# Mutating a nanobody against a Pseudonocardia LytTR protein

The target was a LytTR family DNA-binding domain-containing protein from Pseudonocardia.

Target sequence: MLPVEAAGRTRYVRREDVRFVEAHGDYVRLHLPGGSHLVRIPLSRLEEHWDPHRFVRVHRSFLLHLPAVRELRSDAGGGLLAHTDAGDVPVSRRHARDLRDQLLAAATAGALDGHRAPDGDGPGSDRGRP

Starting nanobody, numbered sequentially rather than by an antibody scheme: QVQLVETGGGLVQPGGSLKLSCAASGSTSGIDPMGWYRQAPGKQRELVATMLRIGSSFSEDSVKGRFTISRDNAKNTVYLQMNSLKPEDTAVYYCNAHDDDDPDKEYWGQGTQVTVSS

Predicted structure:
Amino acid sequence: MLPVEAAGRTRYVRREDVRFVEAHGDYVRLHLPGGSHLVRIPLSRLEEHWDPHRFVRVHRSFLLHLPAVRELRSDAGGGLLAHTDAGDVPVSRRHARDLRDQLLAAATAGALDGHRAPDGDGPGSDRGRP
Amino acid sequence: QVQLVETGGGLVQPGGSLKLSCAASGSTSGIDPMGWYRQAPGKQRELVATMLRIGSSFSEDSVKGRFTISRDNAKNTVYLQMNSLKPEDTAVYYCNAHDDDDPDKEYWGQGTQVTVSS
Repeated sequence: MLPVEAAGRTRYVRREDVRFVEAHGDYVRLHLPGGSHLVRIPLSRLEEHWDPHRFVRVHRSFLLHLPAVRELRSDAGGGLLAHTDAGDVPVSRRHARDLRDQLLAAATAGALDGHRAPDGDGPGSDRGRP
Repeated sequence: QVQLVETGGGLVQPGGSLKLSCAASGSTSGIDPMGWYRQAPGKQRELVATMLRIGSSFSEDSVKGRFTISRDNAKNTVYLQMNSLKPEDTAVYYCNAHDDDDPDKEYWGQGTQVTVSS
């Protein structure tokens, strides 16, 4: 649970509900399907604490929750976007290969744990699955 | 190497408007985000606004509703439209840009003076 200050009250955001984090200076915007929350914390601090929980840095300004990825898309400039139900996340060139490998590893681990059978999933696919 | 060149500063009356531009040149393919900071005499440099290539932006509370950041990705140029200017907005405005991969690669322009005075 992450405390978020809004309108004179403390609200709690479950880490598991966050799809991605967007940084602006010392602020981050936590993106959920129902909206976003602004929190004053450096992205690097959040990255350090959330690394064990399948959040990965994919851009200097973005931290991505791997289970939130619905698909990978190309943008108009040839860059990579990770699509979530809370929005699109740019993936820098240096992170693109690692992201694909991490998504494949997460999908394989889920299948071995009996979490999700890969029905209709073709061998060698590097697409993320919603 | 990336160079940032700001233009559009000047002297303006309270209530007036200015539009700042910042063009990035050099090895610009990995530049994201871009934005604006300002520094008034005797104060620390403060964030004004930032914009990601995908169009998401952030503006400091003191300028929300008055300043609008925009970006032309094809020209590697970021703009700051400043409306309803106040004497408190008087500062040197600096363009800032980051490499989207390397946290140590940060670039600054030389700054452009904005003076709001009657």

All structures and binding effects described here were computed, not measured, and may be mistaken.

## L52I and P103E

The first variant combined L52I in CDR2 with P103E in CDR3, and was predicted to stabilize the complex. Binder L52 had rested against target E22 and F62. Isoleucine, which is also hydrophobic but branches nearer the backbone, kept F62 and exchanged E22 for H24. Position 103 only grazed target R60 before and after. The contacts suggested a better fit at 52, but neither mutation was tested alone. Both entered the working design.

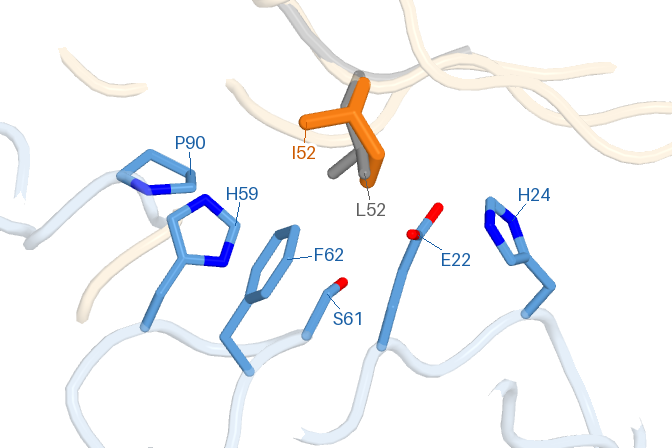
L52I with target E22, H24, H59 and F62, showing the old side chain in gray, the new one in orange and the target's residues in blue. Only one of the repeated predictions is pictured each time, with dashes for its possible hydrogen bonds; the discussion ignores those that don't recur across predictions.

## S57I

S57I, in CDR2, ranked lower and was dropped. The serine had lightly brushed target H24 and R29, and isoleucine added only a glancing approach to E22. Meanwhile, binder I52 lost its packing against target H24, and binder F58 lost target Y27. The bulkier side chain seemed to unsettle its neighbors while offering little in return.

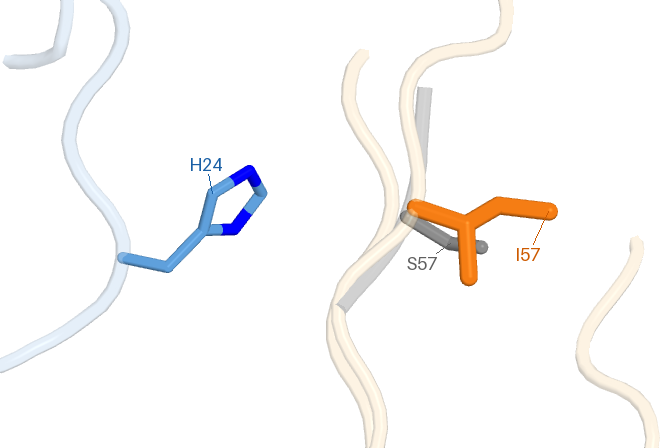
S57I beside target H24.

## F58L

Changing the next CDR2 residue, F58L, brought a large predicted loss and was rejected. The phenylalanine had nestled against target H24, Y27 and L38, a patch where a flat ring can meet both other rings and an aliphatic surface. With leucine, the nanobody could not be placed reliably on the target. Hydrophobicity alone was apparently insufficient without the ring's size and shape.

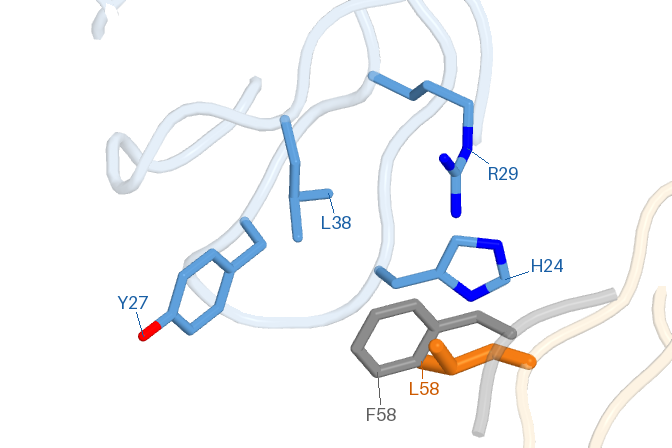
F58L among target H24, Y27, R29 and L38.

## R53L and S56R

Together, the CDR2 mutations R53L and S56R were predicted to destabilize the complex severely, and neither was kept. Binder R53 had formed a salt bridge with target D75, and binder S56 a hydrogen bond with target E22. The variant gave no dependable structure to inspect. Leucine could not have preserved the salt bridge, and arginine may have been too long for the serine's place despite the acid nearby, but the two effects could not be separated.

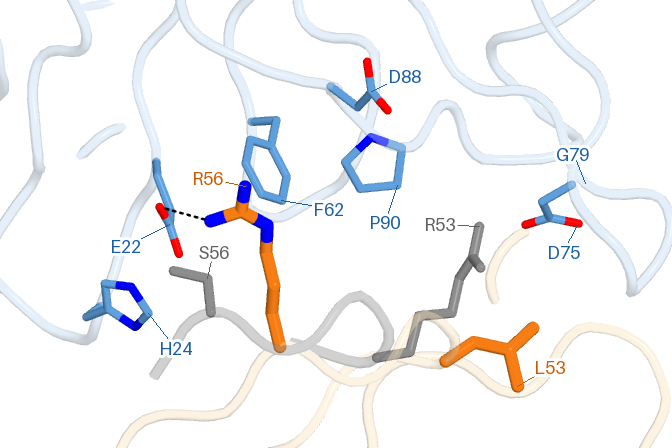
S56R and R53L with target E22, F62, D75, D88 and P90.

## S29E and P33Y

In CDR1, the pair S29E and P33Y was predicted to be harmless but no help, so the working design stayed as it was. Glutamate gave up the serine's hydrogen bond to target R93. Tyrosine replaced the proline's packing against target R60 with a hydrogen bond to the backbone of target G25.

The changes spread further. In CDR2, I52 gained contact with target E22, I54 reached target L81, and the S56 backbone bonded to target E22. Against that, binder D32 lost its packing with target H59, binder D100 its backbone bond to target R60, and binder D101 its bond to target S92. These gains and losses plausibly canceled.

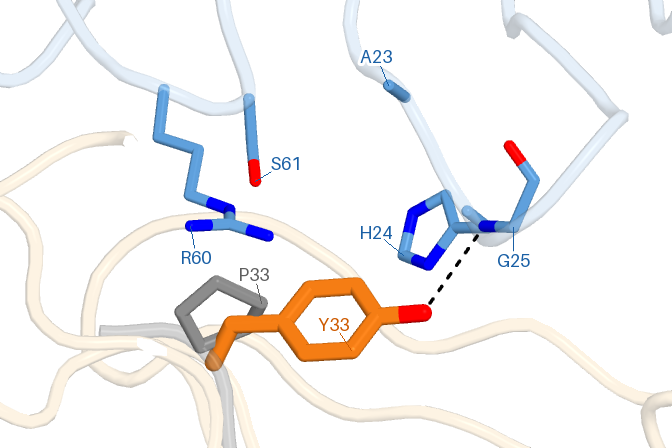
P33Y near target H24, G25, R60 and S61.

## S29H

S29H left the ranking essentially unchanged and was not adopted. Histidine preserved this CDR1 position's hydrogen bond to target R93 and also lay against the arginine. An added contact need not improve a design: a flexible arginine may pay for being held in place with much of what the contact provides.

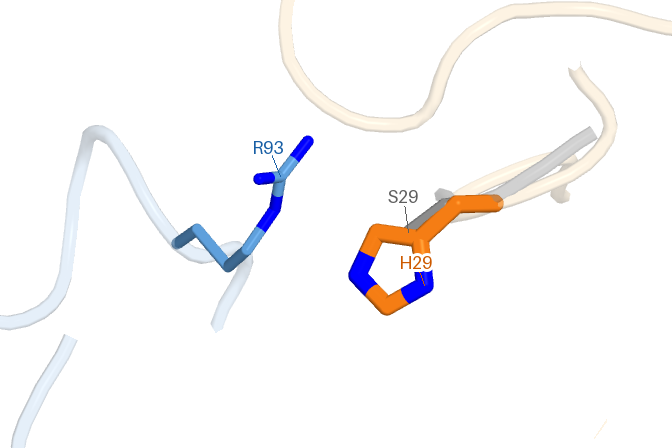
S29H beside target R93.

## S29Q and I54V

Pairing S29Q in CDR1 with I54V in CDR2 was predicted to be harmful, and both were discarded. Glutamine still hydrogen-bonded to target R93, and valine still touched target P90, so the contacts did not explain the loss. Valine, one carbon smaller, may have covered the proline less well, although a cost from glutamine was also possible.

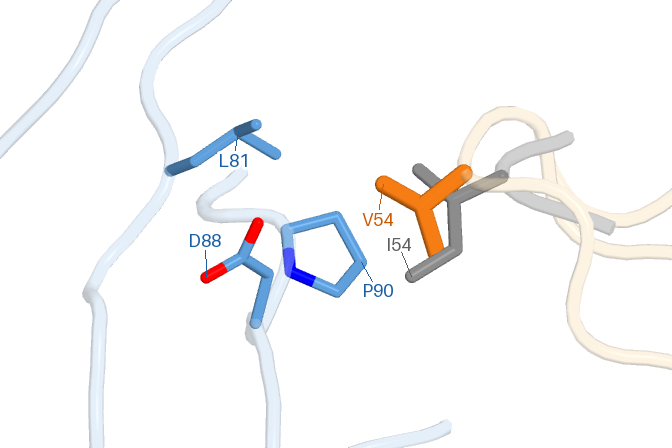
I54V with target L81, D88 and P90.

## T50K

T50K, at the start of CDR2, ranked far lower, and threonine stayed. Its hydroxyl had made a hydrogen bond with target H24, the histidine also contacted by binder I52 and F58. No trustworthy arrangement of the complex emerged with lysine. A long, charged side chain probably could not fit where a short polar one had served.

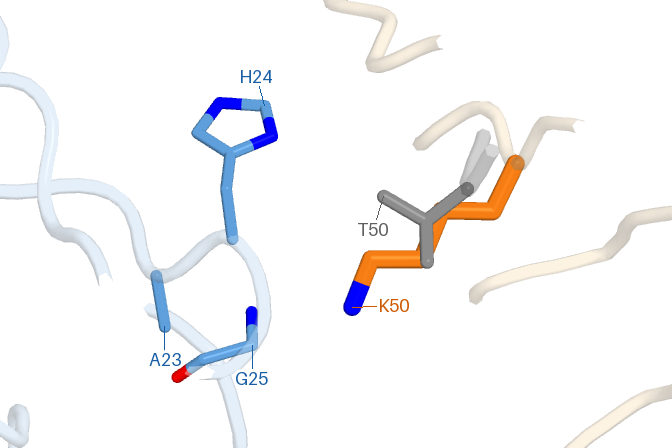
T50K next to target A23, H24 and G25.

## P33V and F58L

A large predicted loss followed P33V in CDR1 combined with F58L in CDR2, and neither was retained. The variant removed both the proline against target R60 and the ring against target H24, Y27 and L38, leaving the binding geometry uncertain. Because F58L had been very damaging alone, this result said little about valine at 33.

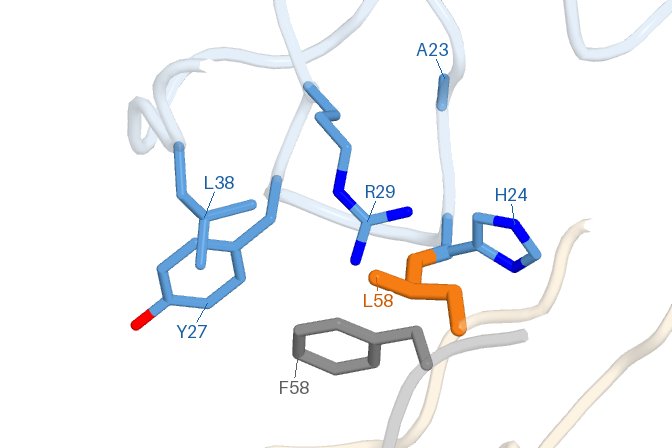
F58L with target A23, H24, Y27, R29 and L38.

## I52A

Shortening a CDR2 side chain with I52A was predicted to destabilize the complex greatly, so isoleucine remained. It had spanned target H24 and F62, whereas the alanine variant had no convincing placement. Leucine and isoleucine had each supported a complex, which suggested that this position needed more hydrophobic bulk than a methyl group could supply.

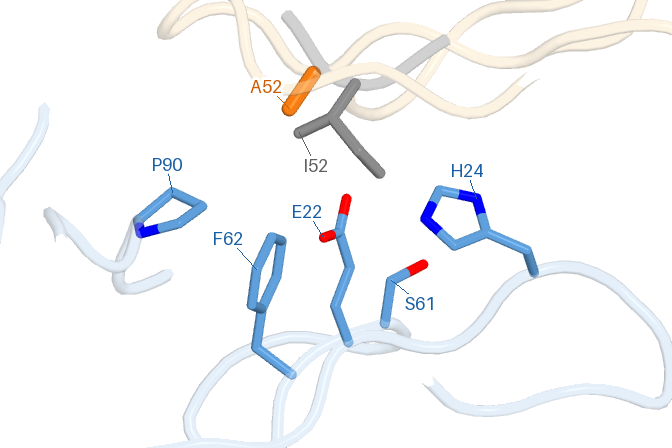
I52A amid target E22, H24, S61, F62 and P90.

## R53Y

The CDR2 mutation R53Y was predicted to be helpful and joined the working design. Arginine had paired its charge with target D75. Tyrosine kept that partner through a hydrogen bond and added packing against both D75 and target P90. The positive charge was thus dispensable. Tyrosine probably suited the site because it offered a polar tip to the acid and a broad ring to the proline.

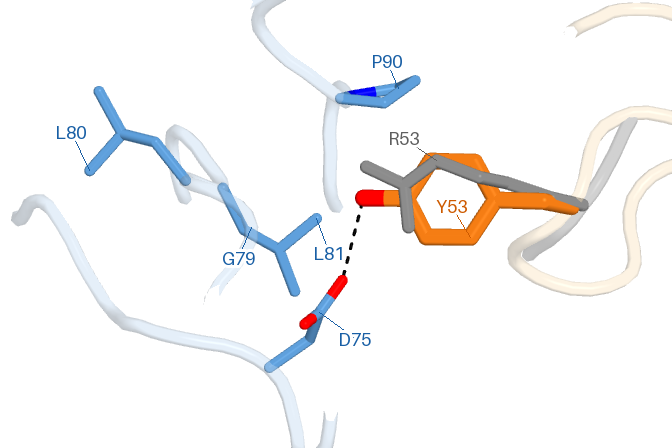
R53Y with target D75, G79, L80, L81 and P90.

## E103L

E103L, in CDR3, ranked about level with the new working design, which kept its glutamate. By this stage, binder E103 was modeled in a salt bridge with target R57. Leucine surrendered that interaction and leaned against target R60 instead. Either the exchange was even, or neither contact contributed much.

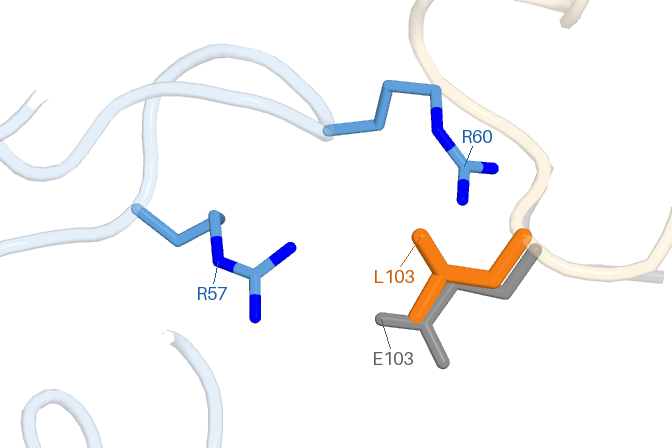
E103L near target R57 and R60.

## H98D

Introducing an acid into CDR3 with H98D gave a predicted loss, and histidine was retained. It had both hydrogen-bonded to target R60 and lain against it. Aspartate stayed in contact and formed a salt bridge, while the backbones of binder D101 and E103 gained bonds to target R94 and R60, respectively.

These contacts looked favorable and did not account for the result. One possibility was that stripping water from another carboxylate, in a loop already rich in acids, cost more than the salt bridge returned.

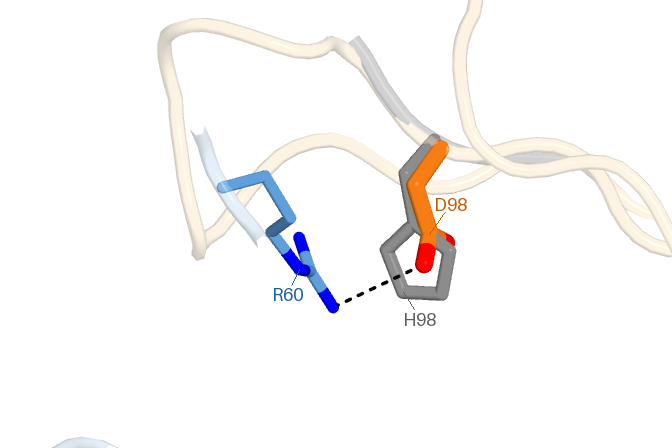
H98D beside target R60.

## P33D and S56R

The variant carrying P33D in CDR1 and S56R in CDR2 ranked far lower and was set aside. It replaced the proline touching target R60 and the serine bonded to target E22, and its structure was too uncertain to read. Each mutation offered an opposite charge to the old partner, yet that was evidently not enough. S56R had now appeared in two large losses, which made it suspect, although it was never isolated.

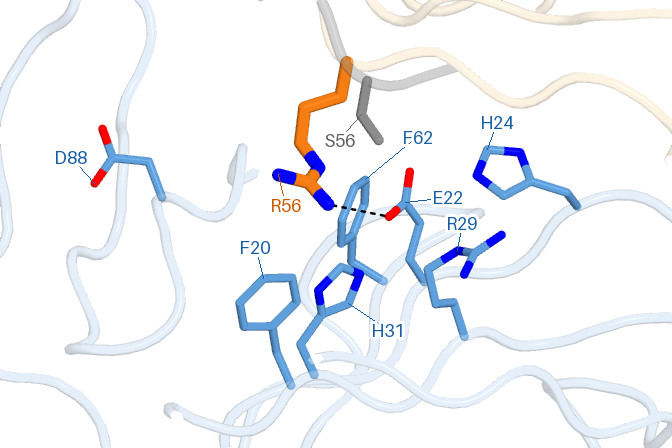
S56R with target F20, E22, H24, R29 and H31.

## D102S

Removing an acid from CDR3 with D102S produced a predicted gain, and the mutation was carried forward. Aspartate had made no consistent target contact, and serine only skimmed target R94.

The larger changes involved its neighbors. Binder D100 gained hydrogen bonds to target S92 and the backbone of target R60, along with packing against R60. It gave up contact with target H59 and its earlier backbone-to-backbone bond with R60, while binder D101 stopped resting on target R94. Serine may have eased repulsion within the acidic loop and let D100 settle more favorably.

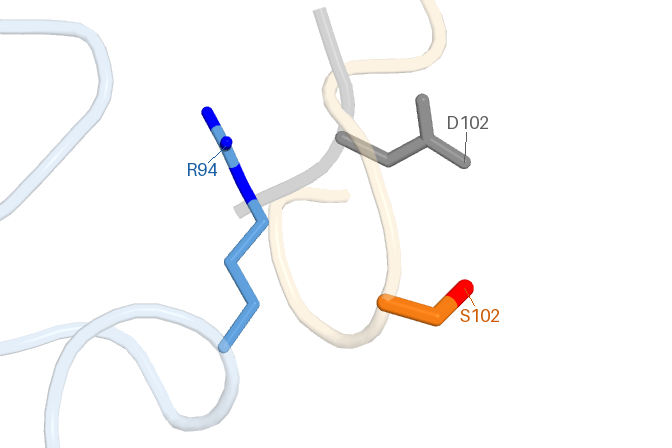
D102S near target R94, with the old binder laid onto the new pose.

## F58E

Back in CDR2, F58E was predicted to be very harmful and was rejected. Without the ring against target H24, Y27 and L38, no reliable binding mode was found. Glutamate brought a charge to a largely nonpolar patch, but uncharged leucine had also fared badly. Loss of the aromatic surface was the simplest explanation for both.

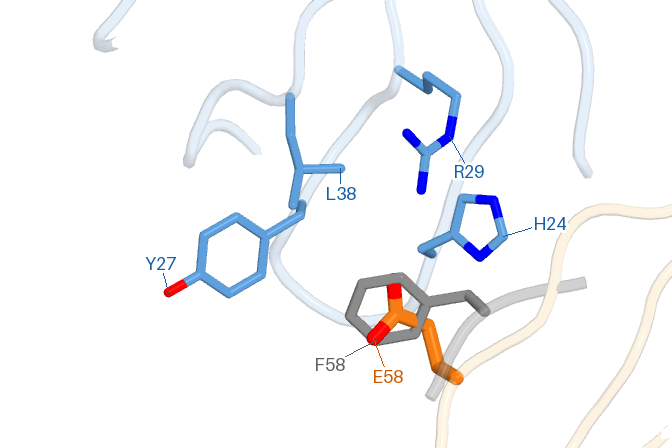
F58E among target H24, Y27, R29 and L38.

## P33T

The single CDR1 mutation P33T ranked far lower, so proline stayed. It had sat against target R60, and the threonine variant could not be positioned with any certainty. Proline may have helped shape the loop, but it was not indispensable, since tyrosine had been tolerated alongside S29E. Perhaps tyrosine compensated by reaching target G25, as a shorter side chain could not. The valine and aspartate variants fitted that reading, though each carried another mutation.

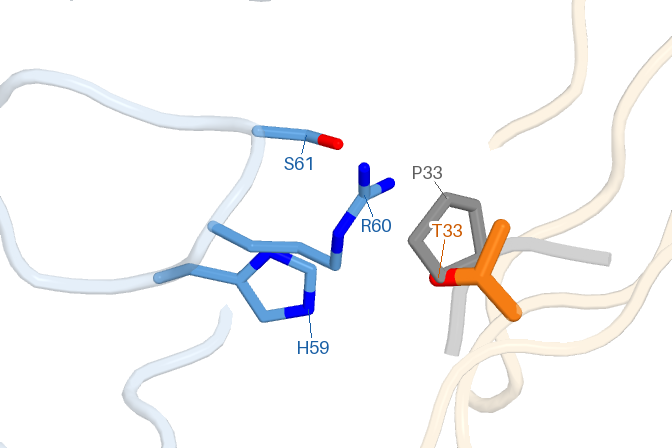
P33T with target H59, R60 and S61.

## T50K in the updated working design

Tried again with Y53 and S102 present, T50K was still predicted to destabilize the complex severely and was not kept. Replacing the CDR2 threonine that bonded to target H24 once more left no credible model of the complex. The intervening mutations had apparently done nothing to accommodate lysine's length or charge.

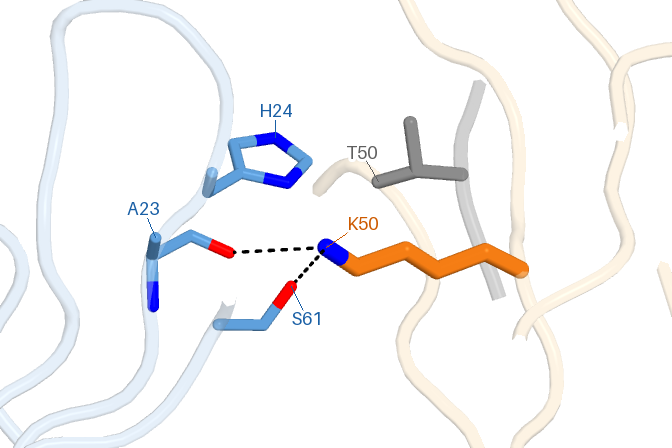
T50K near target A23, H24 and S61.

## The final design

The best design carried L52I, R53Y, D102S and P103E. It ranked far higher than the starting nanobody, and its interface was predicted with confidence.

Final sequence: QVQLVETGGGLVQPGGSLKLSCAASGSTSGIDPMGWYRQAPGKQRELVATMIYIGSSFSEDSVKGRFTISRDNAKNTVYLQMNSLKPEDTAVYYCNAHDDDSEDKEYWGQGTQVTVSS

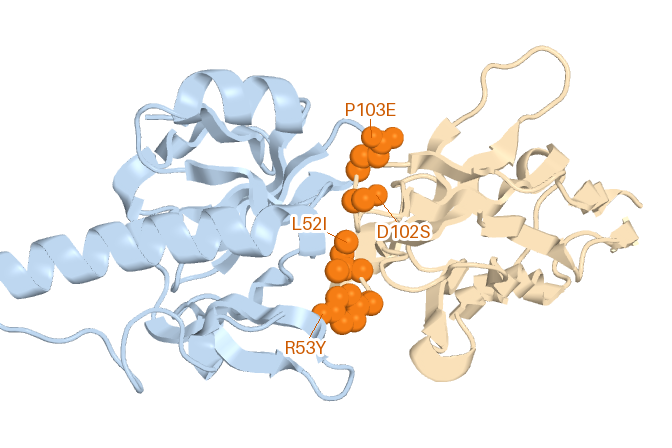
The whole final complex, with the target in pale blue, the binder in pale orange and the side chains that differ from the start as orange spheres.

## What the predictions favored for this target

In CDR2, the predictions favored a close fit around target H24: a short hydrogen-bonding threonine at binder position 50, a bulky aliphatic residue at 52 that also reached target F62, and phenylalanine at 58 extending over target Y27 and L38. Tyrosine at 53 suited target D75 and P90. Isoleucine at 54 against target P90 and serine at 56 against target E22 seemed worth preserving, though both were changed only in pairs.

The other loops engaged a more basic surface. Binder D32 met target H59, while binder P33, H98, D100 and D104 gathered around target R60. Salt bridges linked D104 to that arginine and D100 to target R94, and binder D101 contacted target R93 and R94. Even here, more acid was not always preferred: histidine at 98 and serine at 102 each ranked above aspartate. Binder positions 29 and 103 tolerated some variety.

The predictions argued against lysine at 50, alanine at 52, isoleucine at 57, threonine at 33 and removal of the ring at 58, and less certainly against arginine at 56. Overall, they favored side chains that fitted the local shape over those that merely complemented a nearby charge.